# An antibody Fv against a RidA family protein

The target is a RidA family protein from Streptosporangiales: MRVTFDNPATVPAPPNPAYSHTAHVTAGPMLYVAGQIALDENGEVDAPGDMTRQSEVVMSLLERILAAHGAGFADVVNIRTFLTDIGLRAEYGAVRARYFTGPPPTSTTVEVSRLFHPEALLEVEIVAALP

The starting Fv, with each chain numbered sequentially, is: VH: QVQLQQSDAELVKPGASVKISCKASGYDFTDYFIHWAKQKPEQGLEWIGYIDPYDGNTKYNEKFKGKATLTADKSSSTAYMQLNSLTSEDSAVYFCKRHRYDHWGQGTTLTVSS VL: DIQMTQSPASLSVSVGETVTITCRASENVRSLVAWYQQKQGKSPQLLVYAASRLADGVPSRFSGSGSGTQYSLKINSLQSEDFGSYYCQHHRPSLLTFGGGTRLEIK

Co-folded model of the target and the binder:
């Protein structure tokens, strides 16, 4: 098995089923995906002020990037999420959960004061272990 | 459906305290902040603060620090606001609202009268 | 702190007229602006979110616009049920700020 997710018994278990504490990865190619924001076909931020819609766009972009490298969300070992409003975490979480159906990746979700594009509500970067 | 049900109107004497409740239903209570706002007759809305029911974290408008205390009870899906040292200036309608753009409680009227 | 300055404070108009209400933010609020209608004795009802998106079920005679520090709510062909108070609201990481309100009275 190339990737094994684990929650060591020496620390409290994750309070949220959406992530694992660790991912052990054996040697092989890794894919680092730059942070994605909710860009539409014209390069503009889609749905300003709408976390659910922007999350859908971001996850769809990540899905297409992974597919271009023969990968899917099952190959993701780390996900980092930067929100402009942590009070909207549940809207993001509901969308994200639709893409992760197996053992969950390692994860960080934080609030930041601003993102590069002023209309972006979130930015998401991932690391995948390529099959 | 999402519903925020507030406690009934209160008539209290100056100097007393009151605790207003906001019971949430139709969603997972710990998923969203609960905000509170004050509205005096024929006046605008003032933000009081929020509570995150997940961990109890709060933030207050400076004007209301020491006046308002926000708490939440996960087991009953209820947020509370306690108002202390009441004066006639505290007579108003108080609303709770969920952190989304919509979903307001119906309001609780507080009358402080000697 | 962010301030939302709303104007006019009140407005008396006839059915069928077009009304514009404005809201100025003290700093760039990145289109995180909502507009509410409040009927007397009722809680506020969402009209517009994200500066320009109509909430579900809101008549198309309502529209929002603006960016940066300047935002507007427009009501075309005013109806008798549109009287009441209107508020802009900004939300930014965990803070809410309301404009002072506009009372819309029907002549």
């Amino acid at each position: 098995m190339r990737v094994t997710f684990d929650n060591p018994a020496t620390v409290p278990a994750p309070p949220n089923p959406a992530y694992s504490h660790t991912a052990h990865v054996t040697a092989g190619p890794m894919l680092y995906v730059a942070g994605q924001i909710a860009l539409d076909e014209n390069g503009e931020v889609d749905a300003p002020g709408d976390m659910t819609r922007q999350s859908e766009v971001v996850m769809s972009l990540l899905e297409r990037i992974l597919a271009a490298h023969g990968a899917g969300f099952a190959d993701v070992v780390n996900i980092r999420t930067f929100l402009t409003d942590i009070g909207l975490r549940a809207e993001y979480g509901a969308v994200r959960a639709r893409y992760f159906t197996g053992p969950p990746p390692t994860s960080t979700t934080v609030e930041v004061s601003r993102l590069f594009h002023p209309e972006a509500l979130l930015e998401v970067e991932i690391v995948a272990a390529l099959p | 459906q999402v519903q925020l049900q507030q406690s009934d109107a209160e008539l209290v004497k100056p100097g007393a305290s009151v605790k207003i409740s906001c019971k949430a239903s139709g969603y997972d209570f710990t998923d969203y902040f609960i905000h509170w706002a004050k509205q005096k007759p024929e006046q605008g809305l003032e933000w009081i603060g929020y509570i995150d029911p997940y961990d109890g974290n709060t933030k207050y408008n400076e004007k209301f620090k020491g006046k308002a205390t926000l708490t939440a009870d996960k087991s009953s899906s209820t947020a509370y606001m306690q108002l202390n040292s009441l004066t006639s200036e505290d007579s108003a309608v108080y609303f709770c609202k969920r952190h989304r753009y919509d979903h307001w409680g119906q309001g609780t009227t507080l009358t402080v009268s000697s | 702190d962010i301030q939302m300055t709303q104007s006019p404070a009140s407005l008396s108009v006839s059915v069928g007229e077009t009304v514009t209400i404005t809201c100025r933010a003290s700093e760039n609020v990145r289109s995180l602006v909502a507009w509410y209608q409040q009927k007397q004795g009722k809680s506020p009802q969402l009209l517009v979110y994200a500066a320009s998106r109509l909430a579900d079920g809101v008549p198309s005679r309502f529209s929002g616009s603006g960016s940066g520090t300047q935002y507007s709510l427009k009501i075309n062909s005013l109806q008798s049920e549109d009287f009441g108070s209107y508020y802009c609201q900004h939300h930014r990481p965990s803070l809410l700020t309301f404009g002072g309100g506009t009372r819309l009275e029907i002549k």

All structures and effects described here are expectations from a prediction model, and real binding may differ.

## Light-chain CDR1 and heavy-chain CDR2

The first candidate carries light-chain R30F/Y49R/S94A. In the parent, here the starting design, Arg30 rests against target Pro118, while Tyr49 and Ser94 make no steady target contact. Upon these mutations, the complex is predicted to form far less readily. The model cannot place the candidate reliably, so no single mutation can be blamed.

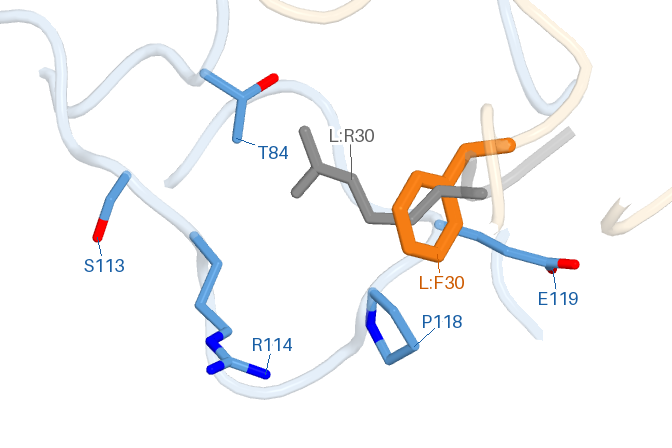
Light-chain R30F near target Arg114, Pro118 and Glu119, with the old side chain gray, the new one orange and target residues blue. Here and below, any dashes link polar atoms that lie close in one sampled model; the discussion ignores those that don't recur across predictions.

Heavy-chain D52G removes an aspartate that forms a salt bridge with target Arg89. Introduced alone, it gives a predicted affinity that is severely compromised. No dependable binding mode emerges. Glycine has no side chain to pair with arginine, which suggests that the salt bridge anchors the complex.

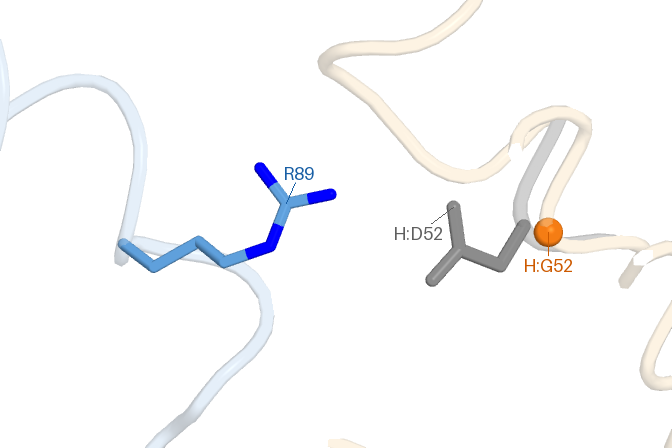
Heavy-chain D52G beside target Arg89.

Next, heavy-chain F33T/D52Q is combined with light-chain R30W. The old residues touch target Gly87, Arg89 and Pro118, respectively. The combination may render the binder far less potent than the parent, and its position on the target becomes uncertain. Losing the charge at heavy-chain 52 could be enough, though the other mutations may contribute.

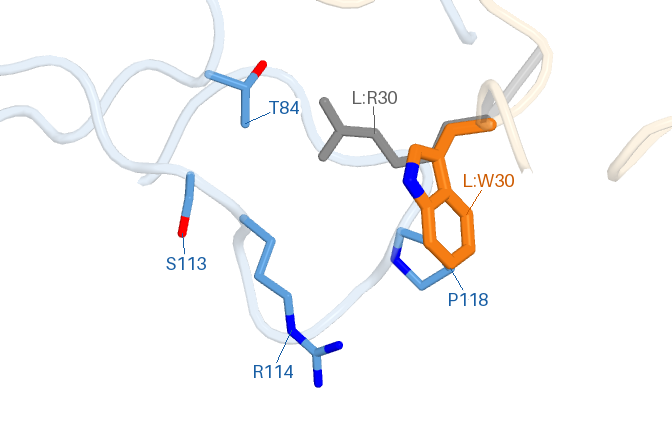
Light-chain R30W laid onto the parent's pose, near target Thr84, Ser113, Arg114 and Pro118.

Heavy-chain D52N replaces Arg89's salt-bridge partner with a neutral amide of nearly the same shape. The modelled complex forms far less readily and has no settled arrangement. Asparagine can still make hydrogen bonds, so together with the glycine result this points to the negative charge itself.

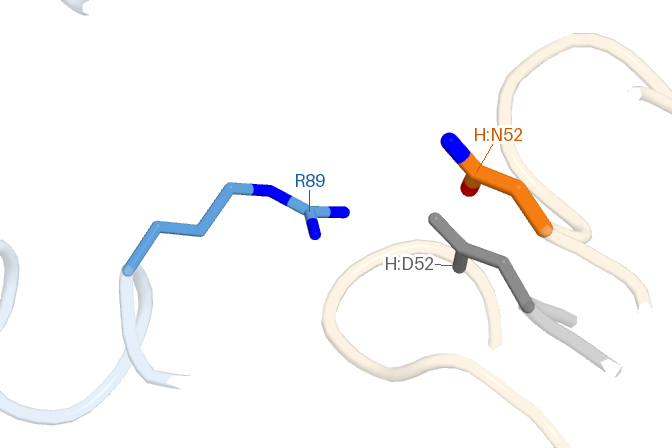
Heavy-chain D52N beside target Arg89.

Heavy-chain Y54L alters a tyrosine that only grazes target Pro15 and Arg89. Predicted affinity is roughly conserved. Leucine still brushes Arg89, and elsewhere light-chain Arg30 gains a hydrogen bond to the backbone of target Pro118. The ring at this peripheral position probably contributes little. The parent stays unchanged.

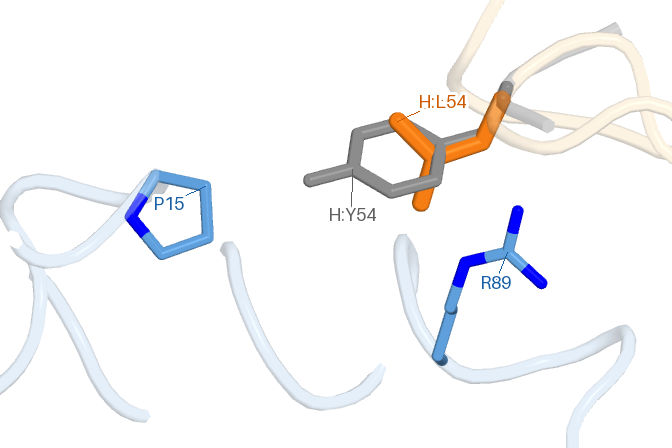
Heavy-chain Y54L near target Pro15 and Arg89.

## Around light-chain CDR2

Light-chain Y49I changes the framework tyrosine that has no steady target contact. It is expected to make the binder less potent, and the model loses confidence in the complex. Direct contacts do not explain this, although the tyrosine might support neighboring binding loops.

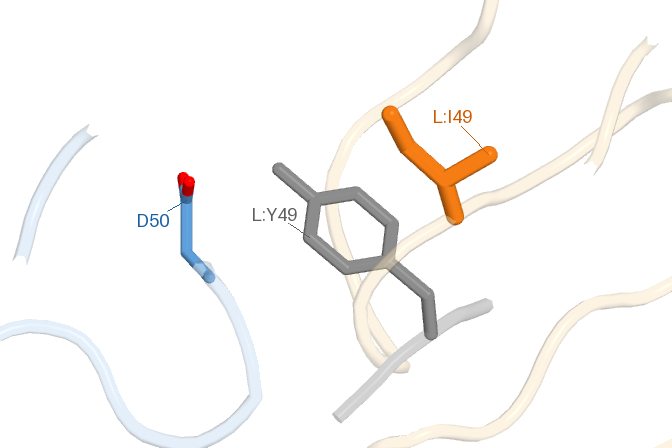
Light-chain Y49I near target Asp50.

Light-chain R53K exchanges one positive residue for another, where the arginine lightly touches target Ala47 and Pro48. The complex is predicted to form about as readily as before. Lysine lies against target Asp50 and makes a salt bridge with it. Light-chain Arg30 gains a hydrogen bond to the Pro118 backbone, but light-chain Ser31 loses its bond to target Glu119. These changes may cancel, so a new salt bridge need not mean a better design. The mutation is not kept.

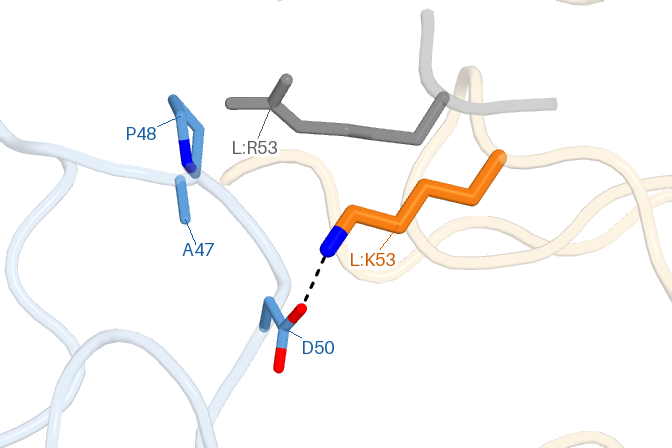
Light-chain R53K near target Ala47, Pro48 and Asp50.

## Heavy-chain CDR1 and CDR3

Heavy-chain Y32K replaces a ring that sits against Ala90 in a target helix. The computed affinity is compromised, with no reliable placement of the binder. A flexible, charged lysine is probably a poor substitute for a flat ring covering alanine's methyl group, even with target Glu91 nearby.

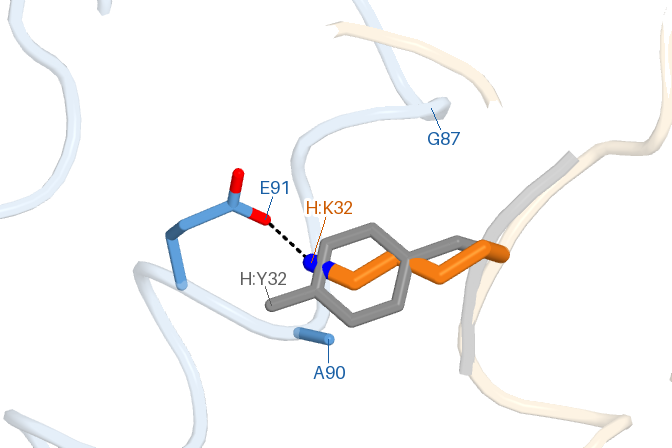
Heavy-chain Y32K near target Gly87, Ala90 and Glu91.

Heavy-chain F33S shortens the phenylalanine that lies over target Gly87. The model predicts a less potent binder and finds no convincing pose. Glycine leaves its backbone exposed for a ring to cover, and serine is likely too small and polar for that job. The threonine tried here earlier fits this reading, though it was not tested alone.

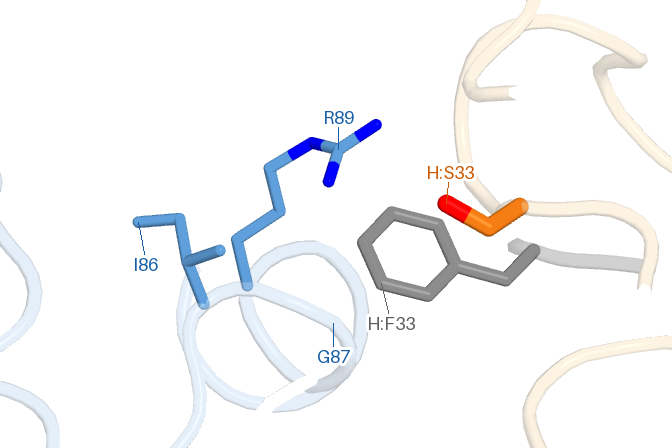
Heavy-chain F33S near target Ile86, Gly87 and Arg89.

Heavy-chain R100N changes an arginine that leans on target Glu91 and forms a salt bridge with it. Upon this mutation, the modelled complex forms more readily. Asparagine hydrogen-bonds to Glu91 and contacts target Leu88. Light-chain His91 also reaches Leu88, while light-chain Ser31 loses its bond to Glu119. A shorter side chain may let both chains settle around Leu88, outweighing the lost charge pair. This candidate becomes the parent.

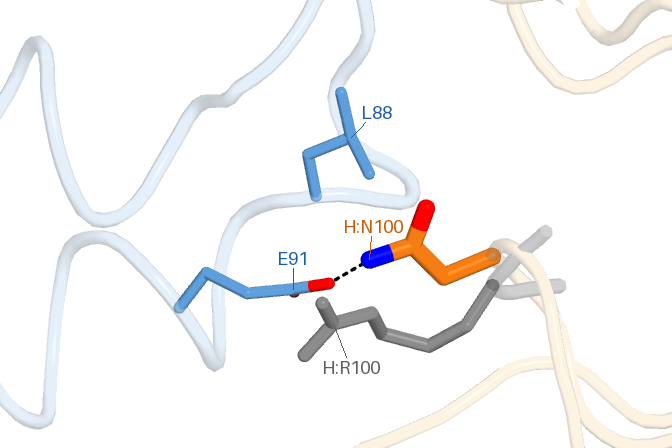
Heavy-chain R100N beside target Leu88 and Glu91.

## The two CDR1 loops and their neighbors

Light-chain L32I swaps in an isomer for the leucine that contacts target Gly49 and Leu121. Predicted affinity improves. Isoleucine itself touches both residues only faintly. Elsewhere, heavy-chain Asn100 now lies against Glu91 and light-chain Pro93 meets target Glu111, while light-chain His91 leaves Leu88. The local contacts do not explain the gain, which may come from a small shift in how the Fv sits. L32I is carried forward.

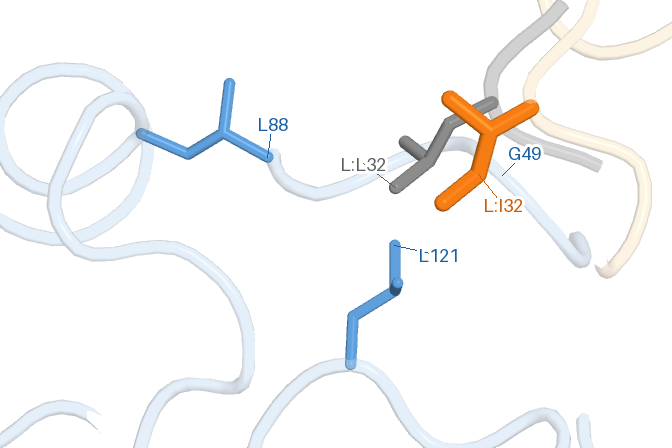
Light-chain L32I near target Gly49, Leu88 and Leu121.

The next candidate joins heavy-chain D31S/N100S with light-chain R30Y. Asp31 contacts target Ala90, and Asn100 engages Leu88 and Glu91. Arg30 rests on Pro118, but also lies close to the like charge of target Arg114. The set is expected to render the binder more potent than the parent.

Both serines touch the target only lightly. Tyr30 spreads over Pro118 and Glu119, and heavy-chain Phe33 extends its contact to target Ile86. Relief of charge repulsion and a ring against proline are plausible benefits, but no mutation can be credited separately. The earlier aromatics at light-chain 30 also came with other mutations, so they neither confirm nor exclude this idea. All three mutations pass to the new parent.

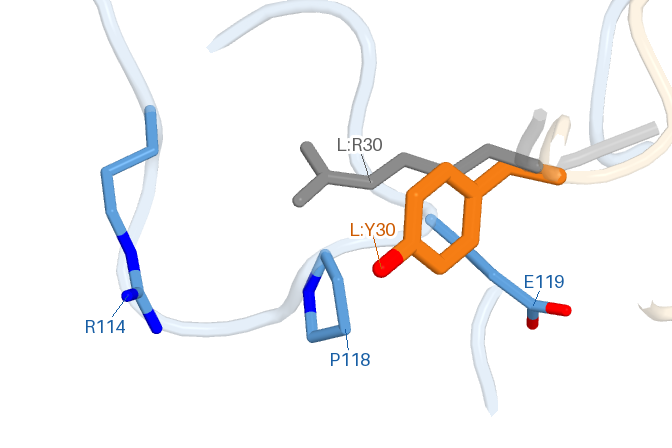
Light-chain R30Y near target Arg114, Pro118 and Glu119.

Heavy-chain S31D with light-chain Y30R/I32S restores two starting residues and shrinks the isoleucine. In the parent, heavy-chain Ser31 skims target Gly87, Arg89 and Ala90, Tyr30 covers Pro118 and Glu119, and Ile32 skims Gly49 and Leu121. The complex is predicted to form less readily.

Asp31 regains Ala90, and Ser32 keeps the same faint contacts. Arg30 touches Pro118 and Leu121 and hydrogen-bonds to the backbones of Gly49 and Pro118. Other contacts appear, including a hydrogen bond from light-chain Ser94 to target Asp85. However, light-chain Pro93 leaves Asp85 and Glu111, and light-chain Ala50 leaves target Asp50. The new bonds apparently fail to make up for the lost packing, and the parent is retained.

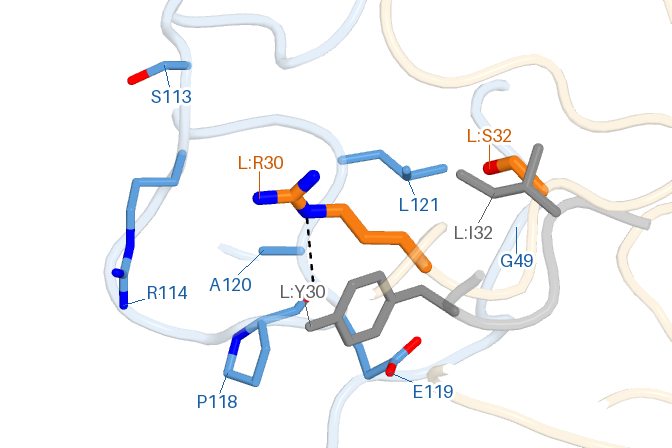
Light-chain Y30R/I32S near target Gly49, Arg114, Pro118, Glu119 and Leu121.

## Light-chain CDR2 and CDR3 with the heavy-chain loops

Light-chain Y49H/R92Y/P93S alters Tyr49 and Arg92, which now brush target Asp50 and Asp85 respectively, and Pro93, which sits against Asp85 and Glu111. Computed affinity is severely compromised, and no trustworthy pose remains. Removing proline may loosen CDR3, but position 49 has already proved sensitive, so the cause is unresolved.

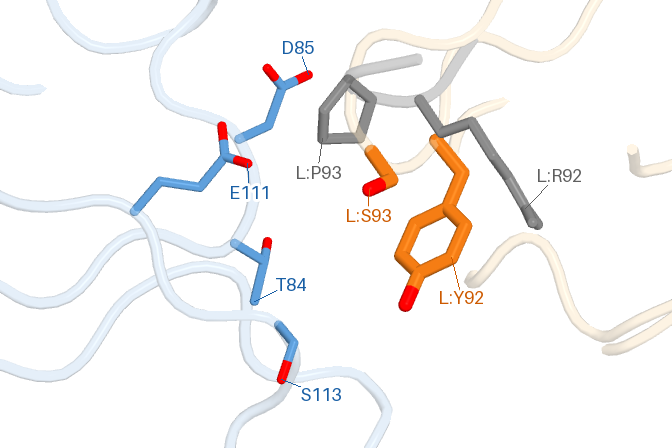
Light-chain R92Y/P93S near target Thr84, Asp85, Glu111 and Ser113.

Heavy-chain T30W/S31A comes with light-chain A50I. Thr30 makes a backbone hydrogen bond to target Arg89, Ser31 makes only light contacts, and Ala50 fits against target Gly49 and Asp50. The model expects a far less potent binder.

Trp30 keeps the backbone bond and reaches target Asn16, Ala31 also bonds to Arg89 through its backbone, and Ile50 retains alanine's partners. Yet heavy-chain Tyr101 loses its hydrogen bond to the Gly49 backbone, heavy-chain His99 leaves Leu88, and light-chain Ser31 leaves Pro48. Added bulk at either position may hold the surfaces apart. The parent stands.

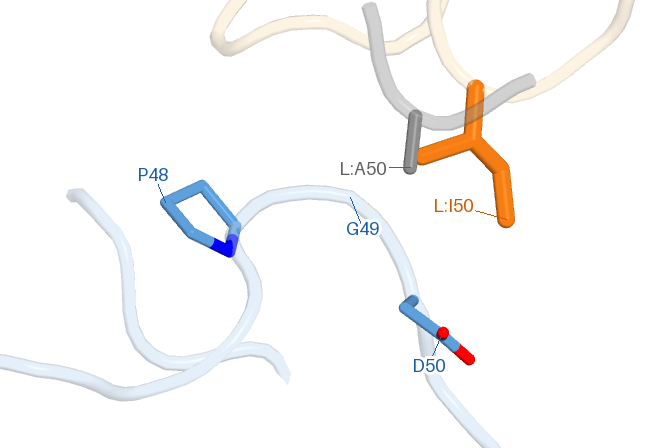
Light-chain A50I beside target Pro48, Gly49 and Asp50.

Heavy-chain D52N returns alongside light-chain Y49D/R92V. Asp52 still pairs with target Arg89, while Tyr49 and Arg92 graze Asp50 and Asp85. The complex is predicted to form far less readily, without a well-defined pose. D52N was damaging alone in the starting design, and an aspartate near target Asp50 may add repulsion.

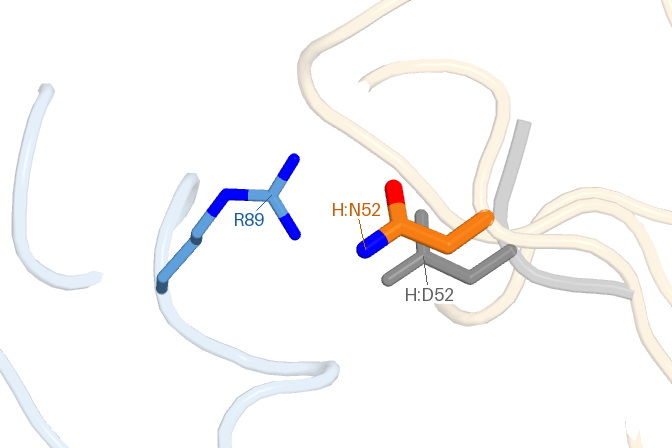
Heavy-chain D52N beside target Arg89.

## What the target asks of a binder

The best design carries heavy-chain D31S/R100S and light-chain R30Y/L32I. It has a confidently modelled interface and is predicted to bind far better than the start.

Its sequence is: VH: QVQLQQSDAELVKPGASVKISCKASGYDFTSYFIHWAKQKPEQGLEWIGYIDPYDGNTKYNEKFKGKATLTADKSSSTAYMQLNSLTSEDSAVYFCKRHSYDHWGQGTTLTVSS VL: DIQMTQSPASLSVSVGETVTITCRASENVYSIVAWYQQKQGKSPQLLVYAASRLADGVPSRFSGSGSGTQYSLKINSLQSEDFGSYYCQHHRPSLLTFGGGTRLEIK

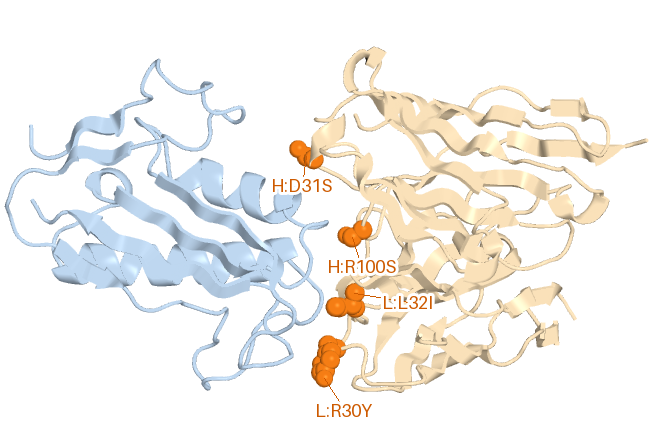
The final complex, with the target pale blue, the binder pale orange and side chains that differ from the start as orange spheres.

Above all, the predictions favor a negative charge at heavy-chain 52, opposite target Arg89. Beside it they favor rings at heavy-chain 32 and 33, covering Ala90 and Ile86–Gly87. Heavy-chain His99 and Tyr101, never mutated, supply hydrogen bonds to Asp85 and the Gly49 backbone. Heavy-chain 100 does better with a compact polar residue than with arginine, while heavy-chain 54 accepts either tyrosine or leucine.

On the light chain, the predictions favor isoleucine over leucine at 32 and keeping tyrosine at 49. Either arginine or lysine at 53 can pair with target Asp50. Support for Tyr30 over target Pro118, a small residue at 50 and Pro93 against Asp85 and Glu111 is less direct, because it comes from combined mutations.

The changes to avoid are neutralizing heavy-chain Asp52, stripping the rings beside it and replacing light-chain Tyr49. More tentatively, avoid adding bulk against the target's Gly49 loop or placing a positive charge near its Arg114.